Client: The target is a TonB-dependent receptor plug domain-containing protein from Chitinophaga.

Target sequence: MQQLAWAQVETQEEEDSVPVYVVDSVVAQPDVMKTIRPDQIAMLTVAKGSKAVEKYGSQAENGVIYIETKDFARQRYQRLFSNRAKEYAHLLKEKNSDIDVQYIVNDSLVTGQQESILAPVNDRNITSVTILTPKELLKTYKIKGKRLGLLVHYKE

Starting minibinder sequence: MEVRVFEATWEEVIPYILALVFGDDDELKVAMFIEDGKLILRVKKDGEELIIYVLPLDDDEEEQ

Modelled complex:
Amino acid sequence: MQQLAWAQVETQEEEDSVPVYVVDSVVAQPDVMKTIRPDQIAMLTVAKGSKAVEKYGSQAENGVIYIETKDFARQRYQRLFSNRAKEYAHLLKEKNSDIDVQYIVNDSLVTGQQESILAPVNDRNITSVTILTPKELLKTYKIKGKRLGLLVHYKE
Amino acid sequence: MEVRVFEATWEEVIPYILALVFGDDDELKVAMFIEDGKLILRVKKDGEELIIYVLPLDDDEEEQ
């Protein structure tokens, strides 16, 4: 039996119980959830507390929902990795895309939905970035057709 | 490690996750995936993983 926010949601939702929504670092209207497509979202971050209220005002007493779209997350982690790996930065400038990069995150090969897998990585939790050559990708991971691998470790 | 699995509508997801945040200045990161046409939310907390299947997607409801 749920006696927390679920009970409140199941009975009725009121504007005084609505959290603050922040989409790609911009405060949004509460009805943004009706217009944003879930498949555009890489990550939500749900937060509560006095720092949120200090930053966003009394509405944040109901919580803050940070939404990163896939496009925003991709630009953010591409910048993060470019600052740490020159070979990666050069490839991105040349191609204006990371399509030729194979990511390996915490020793797991990324085979799809890269934005959702990489969005949790940030400056505060990343521990290392290592470049892998095409030969290393083939030998270790049996991956062909990529110009480089990016081995990312971060603390979850 | 334990994995817990739930189903929820899109409207139920936010209040549910908010209820899991109970420390002052605490936060939870929720990664969002699509697998087999379903929206899936993955949350890791305290050595446990919570997986939420979100049904239905708006595109599926407008499919016809």

Consultant: Every structure and outcome here is a computed view of the interface, with no laboratory measurement behind it.

Client: The first round edits the binder with Asp59Glu, at a loop residue that has no steady contact with the target. What happens?

Consultant: The modelled interface is essentially unchanged, so the starting design remains the incumbent. Glu59 also stays clear of the target, and a longer side chain of the same charge probably matters little there.

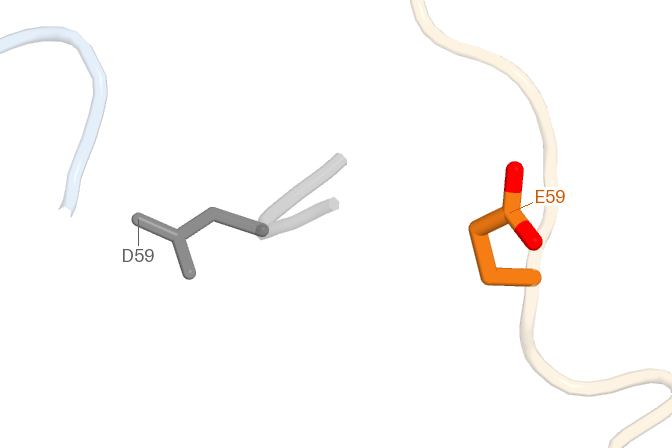
Asp59Glu, with the old side chain in gray and the new in orange; target residues, blue in these close-ups, are too distant to be drawn. Here and below, any dashes link polar atoms that lie close in one sampled model; the description keeps to bonds found in a majority of the models.

Client: What about Tyr16Trp with Glu27Leu? Tyr16, in the binder's helix, lies against target Trp6, and Glu27, in its second strand, against target Thr45 and Ala47.

Consultant: The pair underperforms in silico and is dropped. Trp16 loses touch with the target, while Leu27 keeps the same neighbours. Either the lost aromatic contact or the lost negative charge could be responsible.

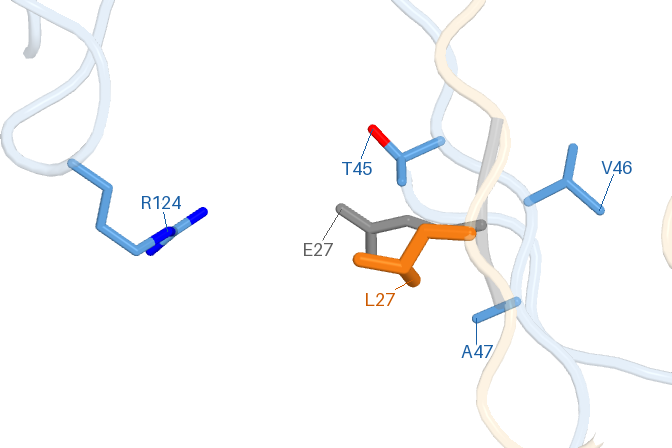
Glu27Leu beside target Thr45, Val46, Ala47 and Arg124.

Client: Next come Asp24Tyr and Leu28Met. The binder's loop residue Asp24 hydrogen-bonds to the backbone of target Ser50, and Leu28 pairs backbone to backbone with target Val46.

Consultant: The modelled interface deteriorates sharply, and the incumbent stays. The variant cannot be placed reliably on the target, so there are no contacts to interpret. A bulky ring may not suit the short aspartate's site, but Met28 could equally be at fault.

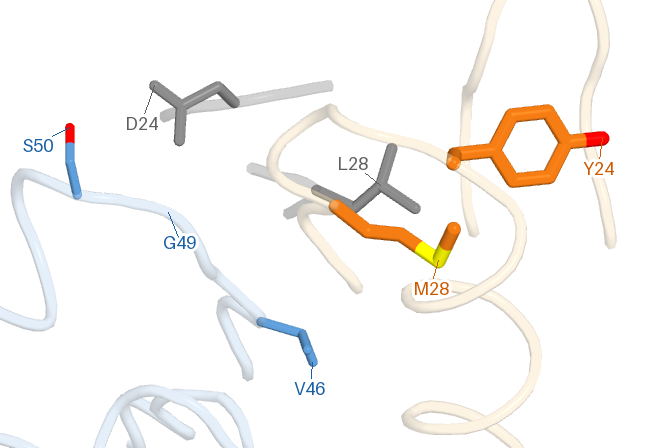
Leu28Met and Asp24Tyr with target Val46, Gly49 and Ser50.

Client: And Leu18Asn with Asp25Gly? Helical Leu18 nestles against target Pro19, Val46, Lys48 and Ile65. Asp25 pairs with the backbone of target Lys48 and hydrogen-bonds to Ser50 and Lys51.

Consultant: They come out about level with the incumbent and are not kept. The binder shifts: Asn18 touches target Pro19 and hydrogen-bonds to Tyr21, while Gly25 only grazes target Lys48. New helix contacts with target Met33, Lys34 and Leu44 may offset the losses.

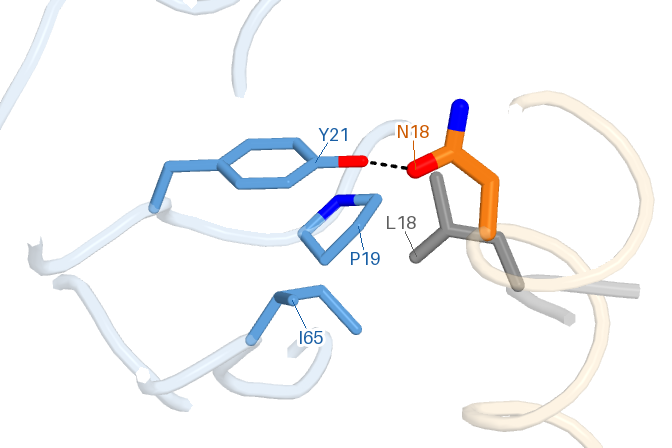
Leu18Asn near target Pro19, Tyr21 and Ile65, with the old binder laid onto the new pose.

Client: How do Asp24Gln and Glu27Ile fare? They replace the binder's link to the target Ser50 backbone and its contact with target Thr45 and Ala47.

Consultant: This variant is a poorer predicted binder and is set aside. Both new side chains merely brush the target, the Ser50 bond from position 24 disappears, and binder Asp25 lets go of target Lys51. The original acids may fit this edge better, though their contributions cannot be separated.

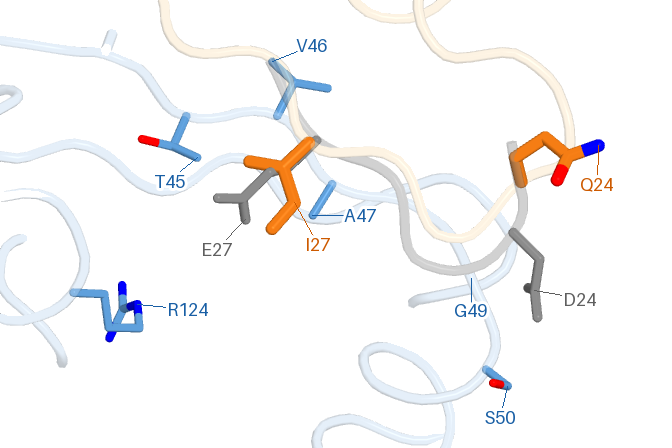
Glu27Ile and Asp24Gln with target Thr45, Ala47, Ser50 and Arg124.

Client: Now Met32Phe alone. This strand residue of the binder rests on target Ile41 and Leu44, and its backbone hydrogen-bonds to target Ala42 and Ser116.

Consultant: It outperforms in silico and becomes the incumbent. Phe32 keeps all those partners, and elsewhere binder Glu27 gains a salt bridge to target Arg124. The rigid ring may sit well on the hydrophobic patch, but its unchanged contacts do not explain the gain.

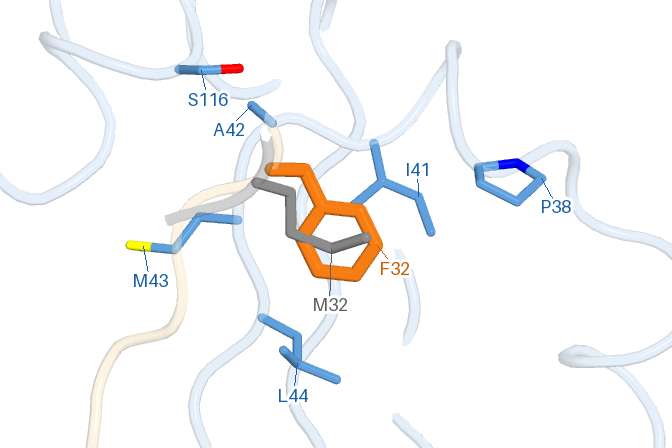
Met32Phe among target Pro38, Ile41, Ala42, Leu44 and Ser116.

Client: What does Asp25Asn do? In this incumbent, Asp25 pairs with the backbone of target Lys48, and both touches and hydrogen-bonds to Lys51.

Consultant: It makes no appreciable difference in silico, so Asp25 stays. Asn25 preserves those interactions and adds target Gly49 and Ser50. A neutral amide can hydrogen-bond too, which suggests the charge is dispensable here.

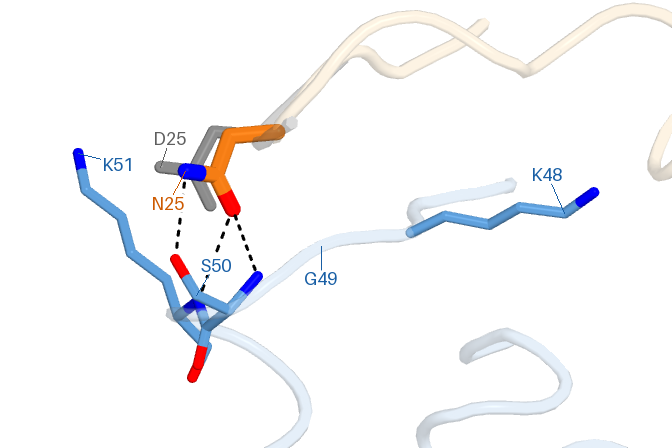
Asp25Asn beside target Lys48, Gly49, Ser50 and Lys51.

Client: Then Val30Leu with Phe32Asp? Val30 pairs with the backbone of target Leu44, and Phe32 covers target Ile41 and Leu44.

Consultant: The result is a far poorer predicted binder and is discarded. No dependable bound arrangement emerges. Pressing a charge against hydrophobic residues means stripping away its water with no partner to compensate, so Asp32 is the likelier cause, although Leu30 may contribute.

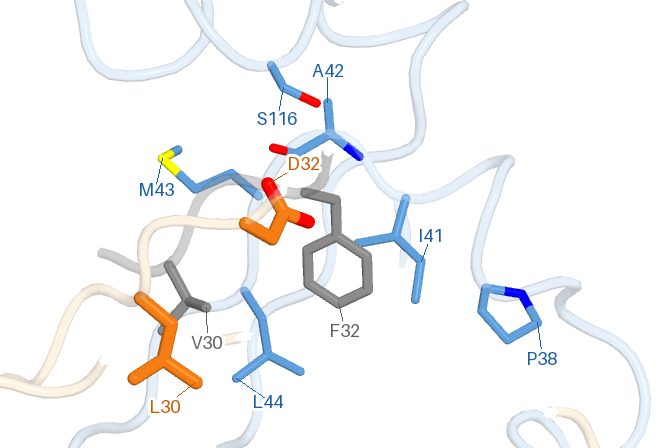
Phe32Asp and Val30Leu with target Ile41, Ala42, Met43 and Leu44.

Client: Consider Ile14Asn and Ala31His. Ile14, in the binder's helix, contacts target Met33 and Ile65, while Ala31, on the strand, hardly reaches target Ala42, Met43 and Ser116.

Consultant: The modelled interface deteriorates, leaving the incumbent in place. His31 reaches target Met43 and Pro120, but Asn14 retains only Met33, and the binder moves so that its Ile17 and Leu18 leave target Val46. A polar amide may be unwelcome on this greasy surface.

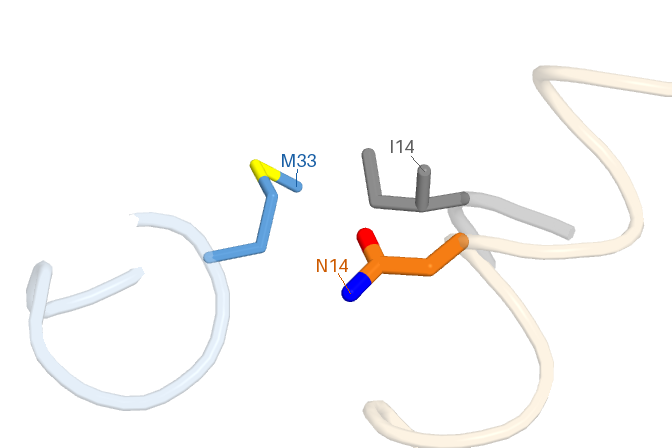
Ile14Asn near target Met33, with the old binder laid onto the new pose.

Client: What of Pro15Leu with Gly23Glu? Pro15, in the binder's helix, has no lasting target contact, and Gly23, in the loop, just skims target Lys48.

Consultant: Together they give a better predicted binder, and both pass into the new incumbent. Leu15 settles against target Pro19, whereas Glu23 finds no steady partner. Leucine adds hydrophobic contact and generally suits a helix better than proline, a plausible explanation, but neither edit appears alone.

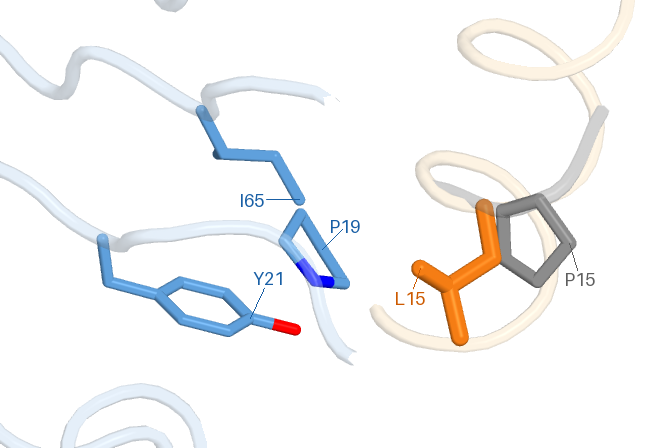
Pro15Leu with target Pro19, Tyr21 and Ile65.

Client: Next are Trp10Asn and Ala31Leu. Trp10, in the binder's helix, sits against target Met33, Pro38 and Ile41, and Ala31 makes only glancing contact.

Consultant: This pair underperforms badly in silico and goes no further. Leu31 reaches target Met43 and Pro120, but Asn10 holds nothing steadily, and the binder shifts, pulling its Ile14 off target Leu44 and Ile65. The broad tryptophan ring probably anchors the helix in a way a small amide cannot.

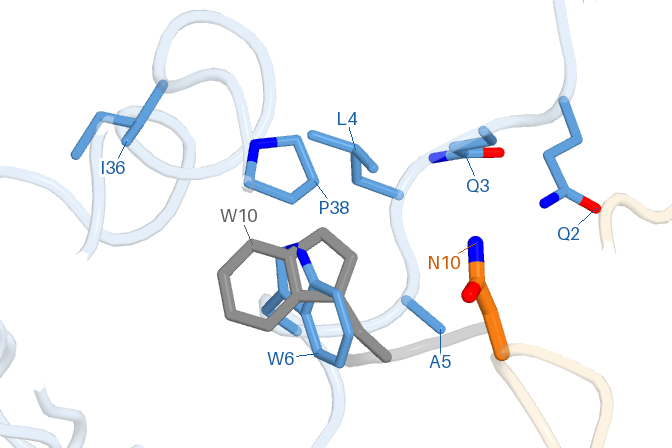
Trp10Asn with target Trp6, Ile36 and Pro38 among the residues drawn.

Client: How about Val21Thr and Asp25Tyr? The binder's loop residue Val21 touches target Lys48 and hydrogen-bonds to it through the backbone. Asp25 now contacts target Gly49 and Lys51 and bonds to the Ser50 backbone.

Consultant: The modelled interface holds about even, and the incumbent is retained. Thr21 lies against target Val46 and Ala47, and Tyr25 makes a backbone hydrogen bond to Lys48. With glycine, asparagine and tyrosine all appearing in level variants, position 25 seems permissive.

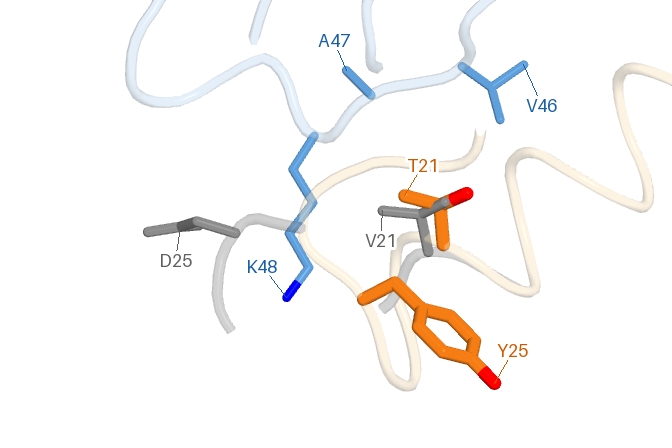
Asp25Tyr and Val21Thr beside target Val46, Ala47 and Lys48, with the old binder laid onto the new pose.

Client: And Lys29His with Ala31Met? On the binder's strand, Lys29 leans on target Met43, and Ala31 scarcely meets the same area.

Consultant: The variant is neither a better nor a poorer predicted binder, so neither edit is adopted. His29 keeps target Met43 and adds a hydrogen bond to Thr45, while Met31 touches target Met43 and Pro120. Histidine and leucine at 31 reach those same residues, so filling that space apparently offers little by itself.

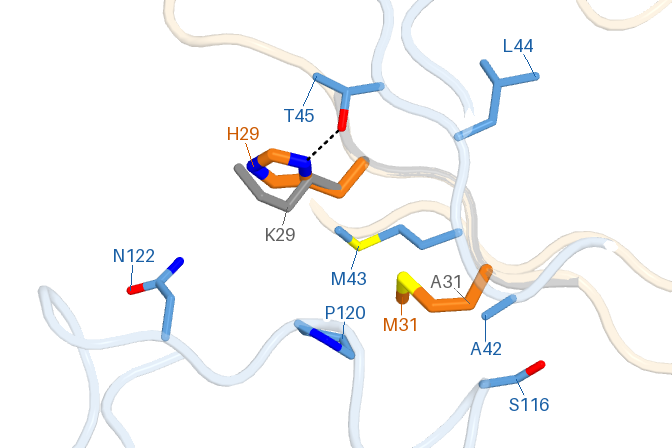
Lys29His and Ala31Met with target Met43, Thr45 and Pro120.

Client: Now Ile14Ala with Phe32Val. The binder's Ile14 contacts target Met33, Leu44 and Ile65, and its Phe32 contacts target Pro38, Ile41 and Leu44.

Consultant: The modelled interface improves, making this the incumbent. Ala14 keeps only target Met33. Val32 touches target Ile41, Ala42 and Met43, with its backbone bonds intact. Meanwhile binder Trp10 gains target Ile36, Leu44 and a hydrogen bond to the Met33 backbone. The smaller nonpolar residues may let the tryptophan seat more fully, though the credit belongs to the pair.

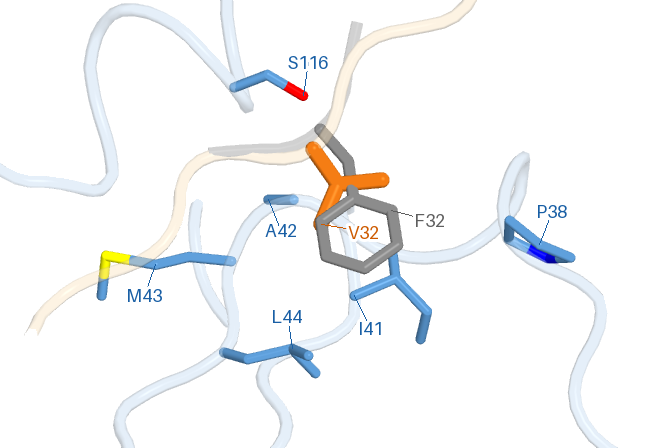
Phe32Val among target Ile41, Ala42, Met43, Leu44 and Ser116.

Client: What happens with Leu18Asn and Ile34Met? Leu18 now lies against target Pro19, Val46, Ala47, Lys48 and Gly63. Ile34, on the binder's strand, touches target Asp39 and bonds through its backbone to Gln113.

Consultant: They underperform by a wide margin in silico and are rejected. Met34 keeps the same partners. Asn18 hydrogen-bonds to the backbone of target Asn62 but gives up packing against Ala47, Lys48 and Gly63. That thinner packing may account for part of the decline.

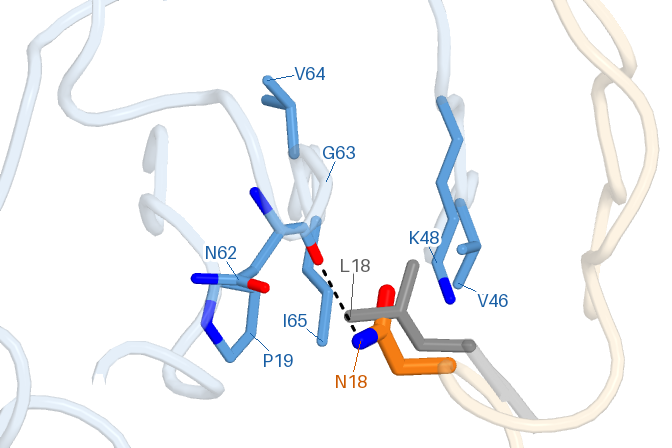
Leu18Asn with target Pro19, Val46, Lys48, Asn62 and Gly63.

Client: And Leu18Asn by itself, replacing the same leucine between target Pro19, Val46 and Lys48?

Consultant: It is a poorer predicted binder, though less severely so, and Leu18 stays. Asn18 makes the same contacts as in the previous round, and its new hydrogen bond seems not to repay the lost packing. The earlier level result came with Gly25 and a shifted pose, so the cost appears to depend on context. The comparison also suggests that Met34 adds a penalty, which its contacts do not explain.

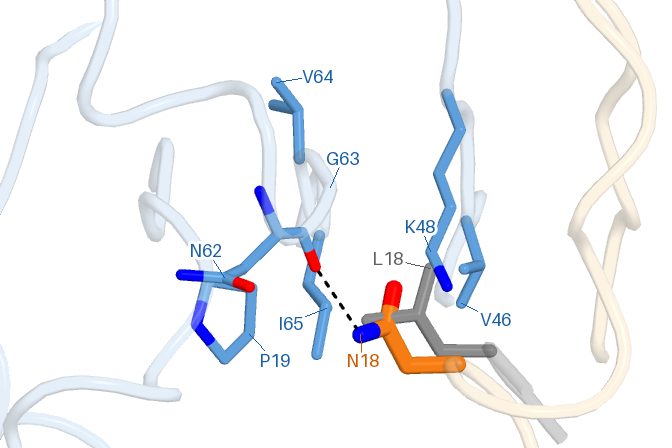
Leu18Asn alone, beside target Pro19, Val46, Lys48, Asn62 and Gly63.

Client: What about Trp10Asn with Val32Phe? The binder's Trp10 spans target Met33, Ile36, Pro38, Ile41 and Leu44, and its Val32 touches target Ile41, Ala42 and Met43.

Consultant: The modelled interface deteriorates greatly, so the incumbent stands. Phe32 returns to target Ile41 and Leu44, but Asn10 has no stable contact. The binder shifts, and its Glu11 loses target Tyr21, Met33 and Lys34. Since Phe32 serves well in earlier designs and both Asn10 variants fare badly, losing the tryptophan is the likely cause.

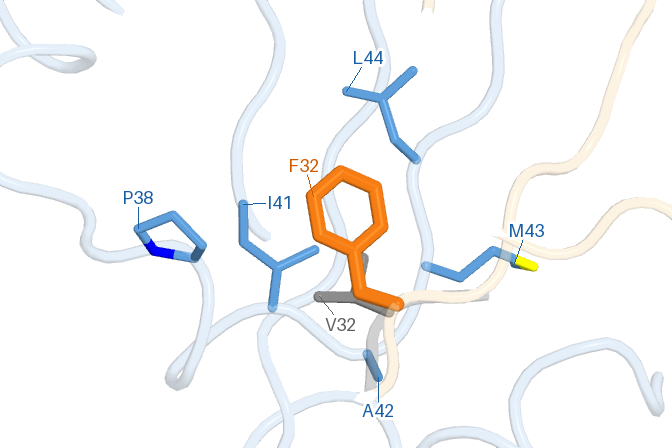
Val32Phe with target Pro38, Ile41, Ala42, Met43 and Leu44.

Client: Which design is best overall?

Consultant: The one carrying Ile14Ala, Pro15Leu, Gly23Glu and Met32Val. It is a far better predicted binder than the start, with a confidently modelled interface.

Its sequence is: MEVRVFEATWEEVALYILALVFEDDDELKVAVFIEDGKLILRVKKDGEELIIYVLPLDDDEEEQ

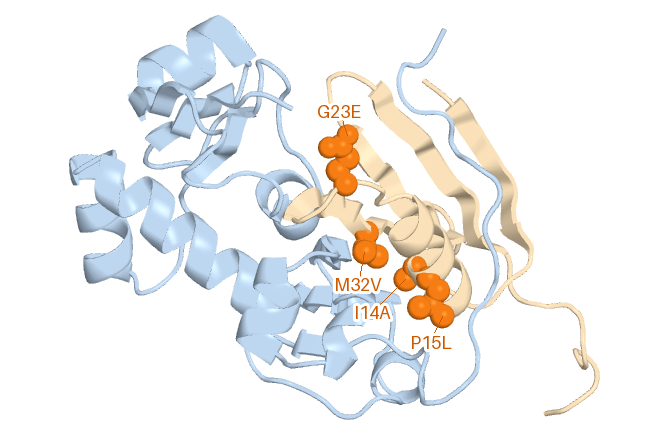
The final complex, with the target pale blue, the binder pale orange and side chains that differ from the start as orange spheres.

Client: So what does this target want from a binder?

Consultant: The predictions favor a strand, binder positions 25 to 32, that pairs with the target backbone from Lys48 to Ala42, alongside a helix covering the neighbouring hydrophobic surface. That helix does best with a large aromatic, Trp10, against target Met33, Pro38 and Ile41, and a nonpolar Leu18 against target Pro19 and Val46. Leu15, arriving with Glu23, extends the cover of Pro19. Position 32 suits a hydrophobic side chain, with valine favored in combination with a small Ala14.

The predictions also favor keeping Asp24 near target Ser50, Glu27 near target Thr45 and Ala47, and Ile34 near target Asp39, although that evidence comes from paired edits. Binder positions 25 and 59 look tolerant, and enlarging 31 brings no evident reward. They argue against asparagine at 10, 14 or 18 and aspartate at 32, all of which put polar groups where the target offers mainly hydrophobic surface.